# Redesigning a minibinder for a Wohlfahrtiimonas 2'-5' RNA ligase family protein

The target was a 2'-5' RNA ligase family protein from Wohlfahrtiimonas, possibly a single domain of it. Its site combined loops rich in aromatic and acidic residues with a helical stretch and several strands.

Target sequence: MFSELLKYPKTYGSLNNDFYAWHKGRSKYAVWVLEFSDDLFLQRYRAAQQHLSSYLIANYVRQPHITLAPCGFLSTEKQHHDDYCLDVIEQDVEKILSLELNAIEVAIRNILISYAIAPGFEVLDLQGDLKRLNDSLAKYDHFEENYDYFPHVTVGLYNDEWPTDVILEALKRFEIEEDITLKLNVIKLVSYVPTISGGQLKDELMINLWDQSVIRCRESL

Starting binder, 88 residues: SSSKMKVKFSKEEMAELLKMMLELLMEYKREGKLTTEDDDAEYQKDFKKEFRKFIKEKAGIDLDDEDFDELFQKLVDALWYKFTKLML

Predicted starting complex, target first:
Amino acid sequence: MFSELLKYPKTYGSLNNDFYAWHKGRSKYAVWVLEFSDDLFLQRYRAAQQHLSSYLIANYVRQPHITLAPCGFLSTEKQHHDDYCLDVIEQDVEKILSLELNAIEVAIRNILISYAIAPGFEVLDLQGDLKRLNDSLAKYDHFEENYDYFPHVTVGLYNDEWPTDVILEALKRFEIEEDITLKLNVIKLVSYVPTISGGQLKDELMINLWDQSVIRCRESL
Amino acid sequence: SSSKMKVKFSKEEMAELLKMMLELLMEYKREGKLTTEDDDAEYQKDFKKEFRKFIKEKAGIDLDDEDFDELFQKLVDALWYKFTKLML
């Protein structure tokens, strides 16, 4: 996979996520993710953030993760087409359990990539499990039917419109080390506040692949 | 996911419209027009009106109110879904 940023003359600075036509006053947006606990990867992740720091927003506190699928706005009652309510959450948990996944094996590439809005690490889906999860969980029916799922780990959000070649050159200068292969055992449903750029992810629900157990976090939904 | 719009757009046309929406959002950001305050969306009414004008002027697209409202919401939803996938 090559950097999608090549299709654009420049980056787009972080848009304010407070766009009412999208969130309509709803305060939590839900996503299925994999998070990291591996110290070697976490060290590399922070090094990438530091390396790119002049191009990125300063207040990015989102925990490193792989996005599996966006879900919608956490809601107790469905009022909008993109509300994500308990009945659909339970359906998605059942979908994940039905895949009977073992530990998810990924390789985090040592090469930085970029989209127009954010840089990150490329992730290799070694057993196809990320694709299976995305296929099962994806909610939005894209008018772009050929949109492929490209797993990645975002390291930050651009703070300005930077020329593409400036960014790509900065990415190439990042320290070259070998790929990191990881086995990931916890699938999480998380939420974030739509009006905060780069805000923290809040745990809502966890699925442990060791034993297929489901843990609902006490203050969820 | 059936569209209720009378006018149909190809996948390529929808992708171009999405790019046009992003370009106008970036213009608004550069001009300091993207507000962080409450759900009273004066900037959203202005943005929606300017987007309608933008697609008419640059792409020759002139829709009735119902079709435009549906197109606009589809593009907003698609754009922010894409942001969510890419930013997260």
């Amino acid at each position: 996979m090559f950097s999608e940023l090549l299709k654009y003359p420049k980056t787009y600075g972080s848009l304010n996520n407070d766009f009412y036509a999208w969130h309509k006053g709803r305060s939590k947006y839900a996503v299925w993710v994999l998070e990291f606990s591996d110290d070697l990867f976490l060290q590399r992740y922070r090094a990438a953030q530091q390396h790119l720091s002049s191009y990125l927003i300063a207040n990015y506190v989102r925990q490193p993760h792989i996005t599996l699928a966006p879900c919608g706005f956490l809601s107790t009652e469905k009022q909008h087409h993109d509300d994500y309510c308990l009945d659909v959450i339970e359906q998605d948990v059942e979908k994940i359990l039905s895949l009977e996944l073992n530990a998810i094996e990924v390789a985090i590439r040592n090469i930085l990539i970029s989209y127009a809005i954010a840089p990150g690490f490329e992730v290799l889906d070694l057993q196809g499990d990320l694709k299976r999860l995305n296929d099962s969980l994806a909610k939005y029916d894209h008018f772009e039917e050929n949109y492929d799922y490209f797993p990645h780990v975002t390291v930050g959000l651009y703070n300005d419109e930077w020329p593409t070649d400036v960014i790509l050159e900065a990415l190439k200068r990042f320290e070259i080390e070998e790929d990191i292969t990881l086995k990931l055992n916890v699938i999480k449903l998380v939420s974030y506040v739509p009006t905060i750029s780069g805000g923290q992810l809040k745990d809502e629900l966890m699925i442990n692949l060791w034993d297929q157990s489901v843990i609902r976090c006490r203050e969820s939904l | 996911s059936s569209s209720k719009m009378k006018v149909k757009f190809s996948k390529e046309e929808m992708a171009e419209l999405l790019k046009m929406m992003l370009e106008l959002l970036m213009e608004y950001k550069r001009e300091g027009k993207l507000t962080t305050e409450d759900d009273d969306a004066e900037y959203q009414k202005d943005f929606k009106k300017e987007f309608r004008k933008f697609i008419k002027e640059k792409a020759g697209i002139d829709l009735d109110d119902e079709d435009f409202d549906e197109l606009f919401q589809k593009l907003v939803d698609a754009l922010w879904y894409k942001f969510t996938k890419l930013m997260l």

The binder's third helix ran from target F19 and W22 to P70 and I117, its tail reached the strands, and its other helices met the surrounding loops. All structures and binding changes here were computed, not observed. Each round altered the baseline, the best design so far.

## Round 1: Q44→E, K85→R, M87→E

For this variant, the predicted strength of binding grew. In helix 2, E44 kept a hydrogen bond to the target's A21 backbone, added one to Y20's and leaned against F19. Carboxylates are good acceptors for backbone amides. In helix 3, R85 gained a salt bridge to target E144, while E87 preserved methionine's contacts with I117 and L157. No substitution could be credited alone, and all three entered the baseline.

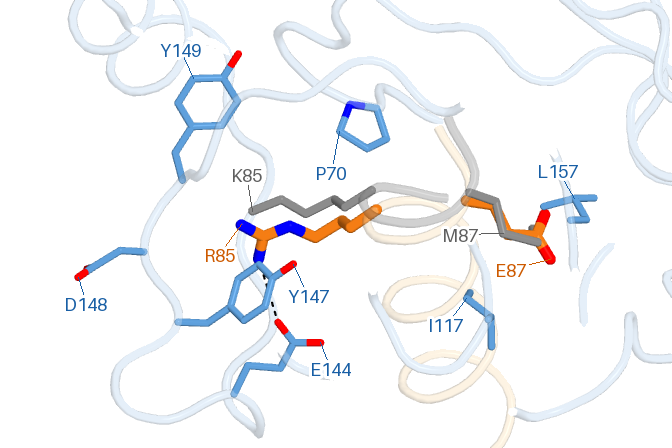
M87→E and K85→R, with old side chains gray, new ones orange and target residues, including I117, E144 and Y147, blue. In every panel, a dashed line is a polar contact in that particular model; some don't hold up in repeat predictions, and the text doesn't count them.

## Round 2: M26→I, L86→M, L88→G

These substitutions probably made little difference to binding. In helix 1, I26 kept target Y12 but lost L15 and E161. M86 still lay against target Y115 and I117. The terminal G88 gave up leucine's packing yet retained backbone hydrogen bonds to target H65 and T67, suggesting that the main chain mattered more here. The baseline stayed.

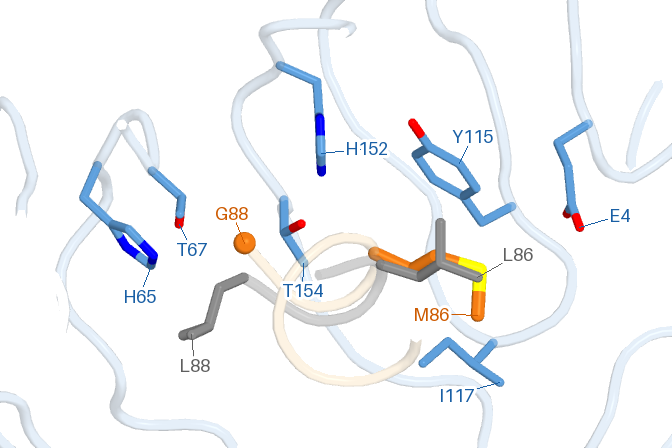
L88→G and L86→M near target H65, T67, Y115 and I117.

## Round 3: E12→D, D38→S, F47→M

Modelled association was disfavored relative to the baseline. Loop residue S38 removed a negative charge near target D18, but M47 in helix 2 lost phenylalanine's contact with target F19. Losing that aromatic pairing may have outweighed any electrostatic relief. Binder position 12 remained outside the interface.

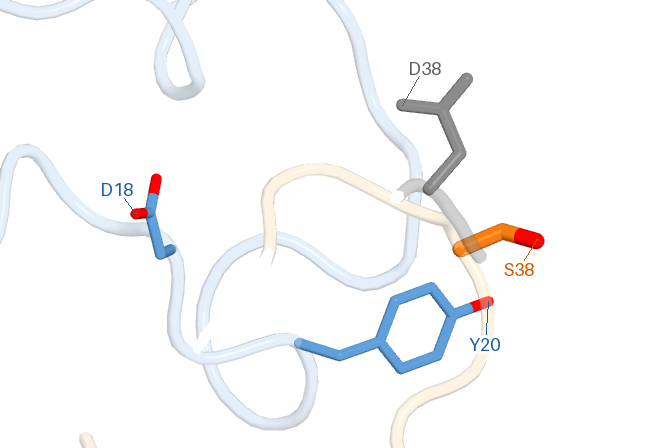
D38→S beside target D18 and Y20.

## Round 4: A78→F, K82→Y, T84→S, E87→Y

Predicted binding was worse than the baseline's. The new rings on helix 3 reached the target's N-terminal stretch: F78 and Y82 met F2, and Y87 traded L157 for L6. S84 lost target Y29 but hydrogen-bonded to Y192. The binder shifted and its L88 lost packing against target V31 and T67, perhaps displaced by the added bulk.

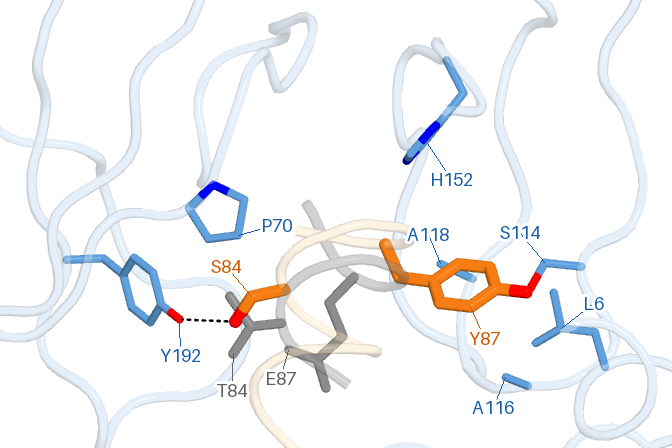
E87→Y and T84→S with target L6, P70 and Y192.

## Round 5: Q73→L, V76→L, R85→M, L86→A

Per the model, this set probably impaired recognition severely. L73 exchanged a hydrogen bond to target A21 for contact with H81, and L76 lost target W22. M85 reached target T67 and Y149 but forfeited the E144 salt bridge. A86 kept leucine's partners. The new nonpolar contacts apparently could not make up for the losses.

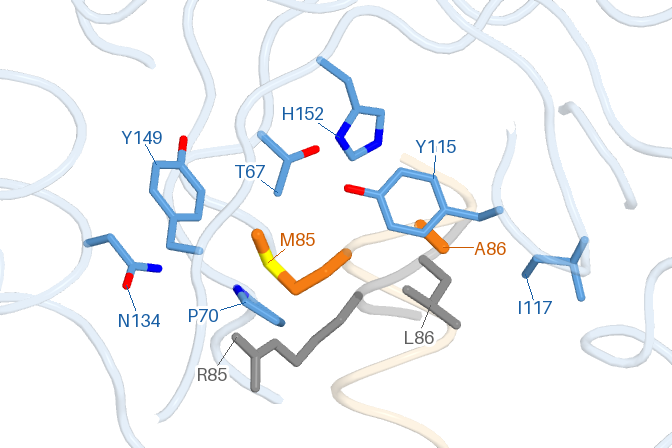
R85→M and L86→A among target T67, P70, Y115 and I117.

## Round 6: S3→Y, L34→I, Y81→F, L86→A

Computed binding strengthened. Loop residue I34 settled against target N16, which leucine had only grazed. F81 kept target P70 but lost a hydrogen bond to K139, A86 kept only I117, and Y3 made no lasting contact. Elsewhere, binder D77 gained a salt bridge to target K24, and binder E87 a hydrogen bond to N17, so the benefit may have been partly indirect. L86→A had also appeared in round 5, showing how little a group's result says about one member. All four were carried forward.

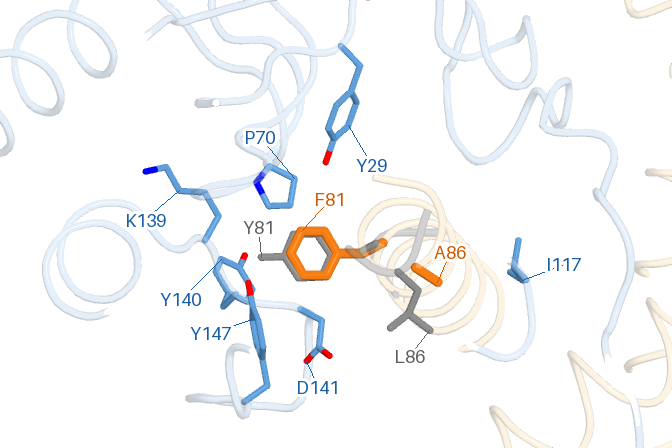
Y81→F and L86→A with target P70, I117 and K139.

## Round 7: I34→M, A41→G, A78→L

These changes probably left binding about the same. M34 added target L15, L78 occupied alanine's place on F143, and position 41 stayed out of contact. Binder M14 lost F143 and binder T35 its hydrogen bond to N16, so gains and losses plausibly cancelled. The baseline was retained.

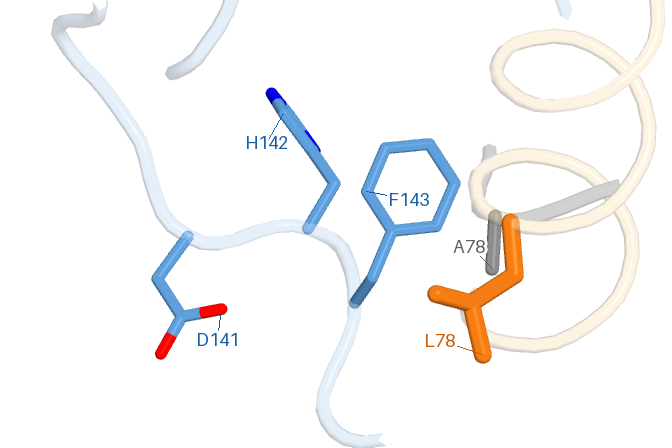
A78→L beside target D141, H142 and F143.

## Round 8: R30→K, V76→D, F81→M, A86→W

Association was predicted to be strongly disfavored against the baseline. D76 lost valine's contacts with target F19, A21 and W22, a nonpolar patch likely to be inhospitable to charge. The bulky W86 extended to target E4 and Y8, and the binder moved. K30 preserved the salt bridge to target E161, while M81 added Y140 and H142.

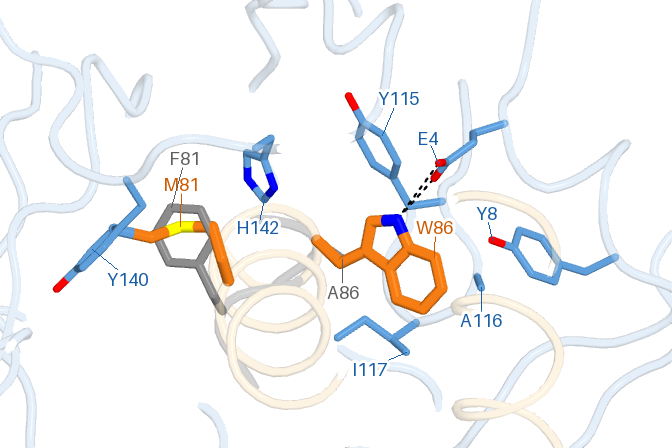
A86→W and F81→M with target E4, Y8, Y140 and H142.

## Round 9: F9→I, M26→F, E44→Q

Modelled binding was far worse than the baseline's. Q44 lost the hydrogen bond to target A21, consistent with glutamate being the better acceptor. F26 traded target E161 for G13 and L15, and the binder's contacts with S14 and N16 disappeared. Position 9 never engaged the target.

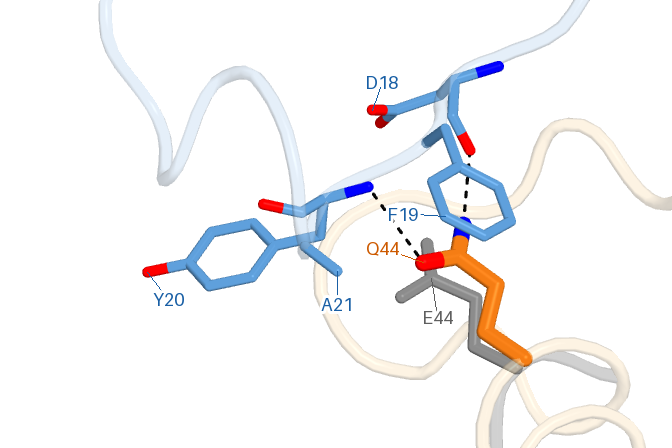
E44→Q near target F19, Y20 and A21.

## Round 10: Y43→D, F83→I, R85→S

According to the model, these substitutions probably impaired recognition. D43 in helix 2 lost tyrosine's contact with target F19, and the short S85 no longer reached Y147. I83 maintained target L15 and I117, making the other two the likelier causes.

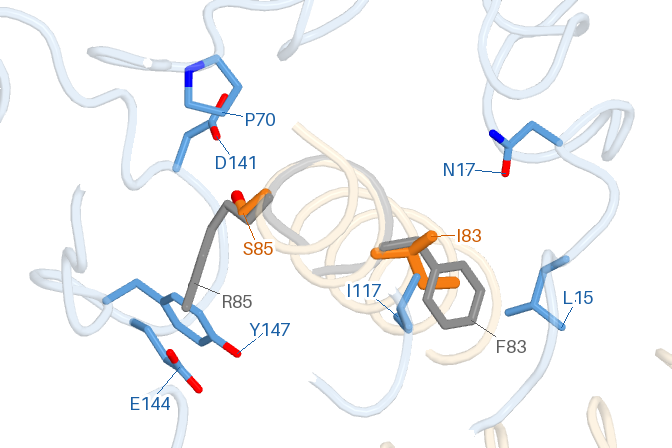
F83→I and R85→S with target L15, I117 and Y147.

## Round 11: A15→P, E37→D, R85→E

For this variant, the expected strength of binding shrank. P15 in helix 1 gained target F143, loop residue D37 lost a faint touch on D18, and E85 hydrogen-bonded to Y147. These contacts did not readily explain the decline. Proline's helix-breaking tendency, charge reversal near an acidic loop or the lost salt bridge from binder D77 to target K24 may have contributed.

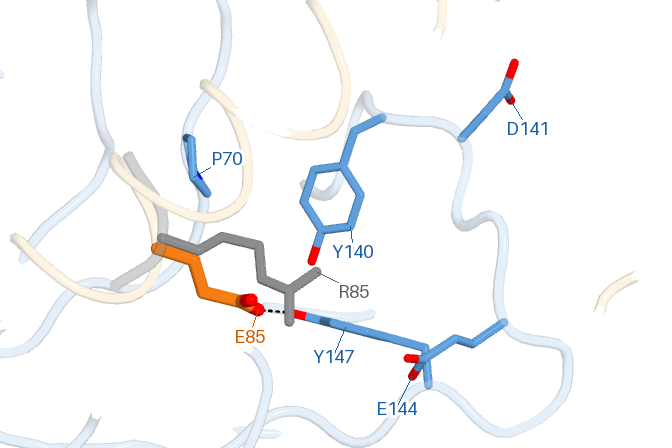
R85→E near target D141, E144 and Y147.

## Round 12: E44→N, W80→Q, E87→D

This combination probably weakened binding greatly, the model predicted. N44 lost its hydrogen bonds to the target backbone, and both N44 and Q80 let go of F19. D87 found target R62 but left N17 and I117. The binder shifted and its Y43 also left F19, suggesting that the cluster around this ring had loosened.

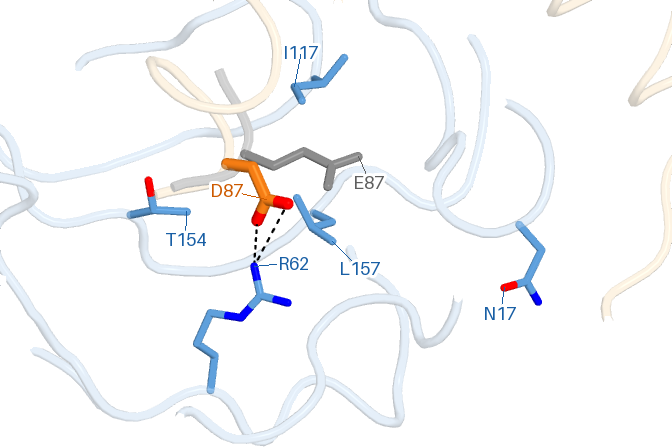
E87→D among target N17, R62, I117 and L157.

## Round 13: F72→M, R85→Q, E87→L

Computed association was heavily disfavored relative to the baseline. M72 in helix 3 lost target F19, and Q85 exchanged Y147 for a backbone hydrogen bond to H152. L87 still touched target I117 and L157 but could not hydrogen-bond to N17. Glutamate may have suited that position by offering both packing and a polar tip.

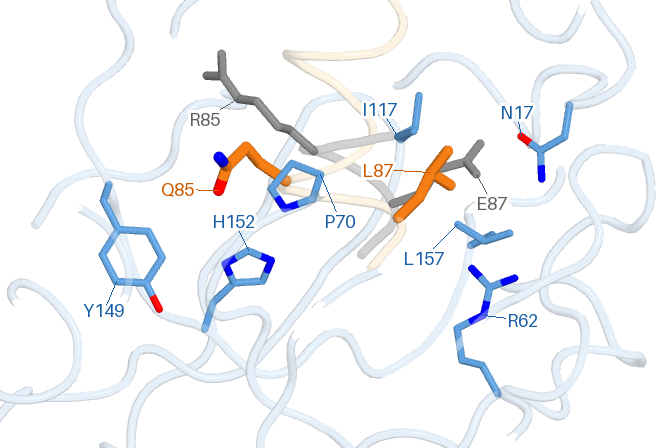
E87→L and R85→Q with target N17, I117, H152 and L157.

## Round 14: I34→V, D38→V, E44→D

Predicted binding fell far below the baseline's. V34 lost target N16, and V38 removed the repulsion with D18 without gaining a partner. D44 kept the hydrogen bond to target A21 but lost the one to Y20, along with F19 contact. Aspartate is one carbon shorter than glutamate, so reach seemed to matter as well as charge.

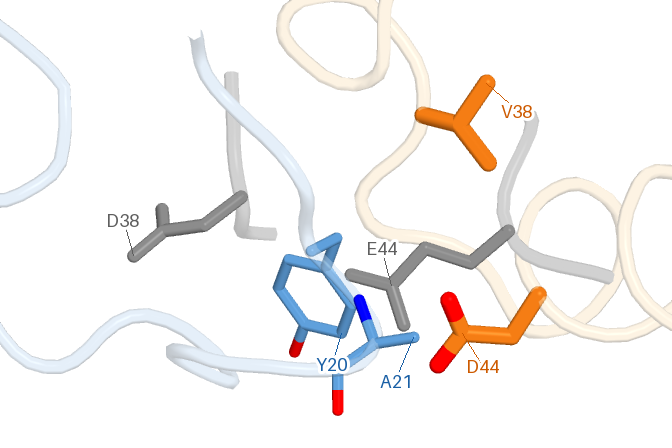
E44→D and D38→V near target Y20 and A21, with the old binder overlaid on the new pose.

## Round 15: W80→F, F81→Y, K82→R

Per the model, these conservative changes probably impaired recognition. F80 retained target F19 and W22 but, lacking the indole NH, lost the N17 hydrogen bond. Y81 added contact with target D141, while R82 bridged only to E144, where lysine had also engaged D141. Lost polar contacts may explain the decline.

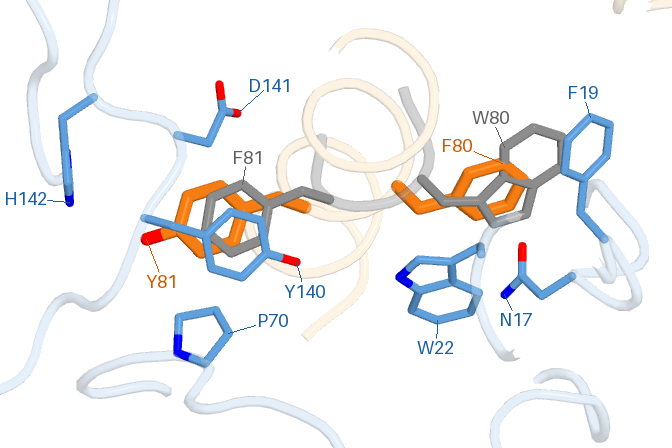
F81→Y and W80→F with target N17, F19, W22 and P70.

## Round 16: L18→N, R85→E, A86→V, E87→D

Modelled binding weakened. The binder repositioned, with E85 leaving target Y147 for R62, H65 and T67, and V86 adding Y115 and A118. D87 lost target N17, I117 and L157, and N18 in helix 1 lost a marginal contact with F143. The new interactions apparently did not compensate.

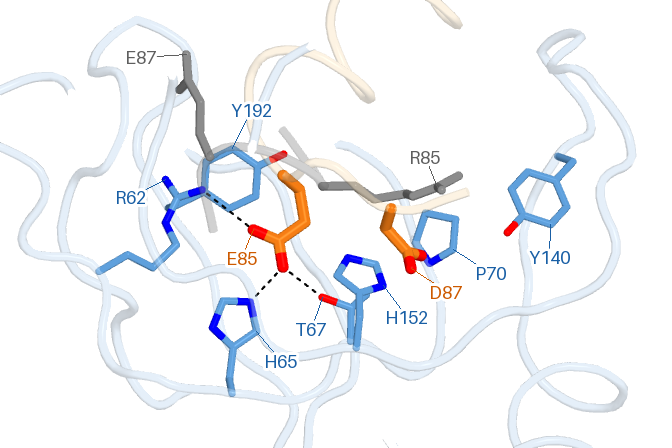
R85→E and E87→D near target R62, H65 and T67, with the old binder overlaid on the new pose.

## The resulting design

The best design came from round 6 and was predicted to bind far better than the start. It carried S3→Y, L34→I, Q44→E, Y81→F, K85→R, L86→A and M87→E.

Final sequence: SSYKMKVKFSKEEMAELLKMMLELLMEYKREGKITTEDDDAEYEKDFKKEFRKFIKEKAGIDLDDEDFDELFQKLVDALWFKFTRAEL

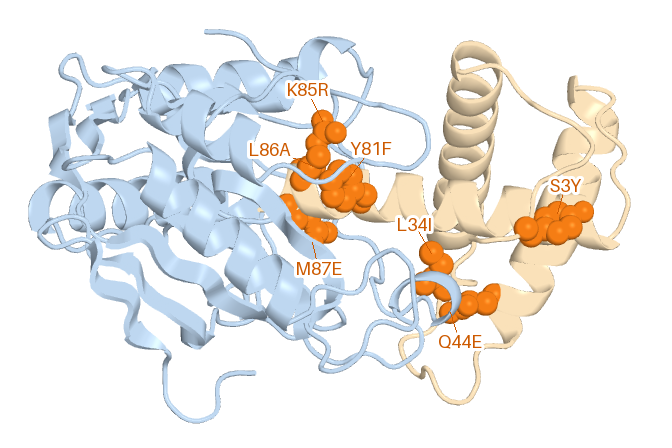
The final complex, with the target pale blue, the binder pale orange and side chains differing from the start as orange spheres.

## What this target wants

Because substitutions came in groups, these preferences are inferences. The predictions favored surrounding target F19 with binder aromatics at 43, 47 and 72, tryptophan at 80 and a compact valine at 76. They favored glutamate at 44 for the target's Y20–A21 backbone, glutamate at 87 for N17 and I117, and isoleucine or methionine at 34 for N16. Binder K82 and R85 suited the acidic target loop around E144, while position 88 seemed to contribute mainly through its backbone.

The predictions disfavored sets that stripped contacts from target F19, shortened either glutamate, removed the positive charge at binder position 85 or placed large rings at 86 or 87.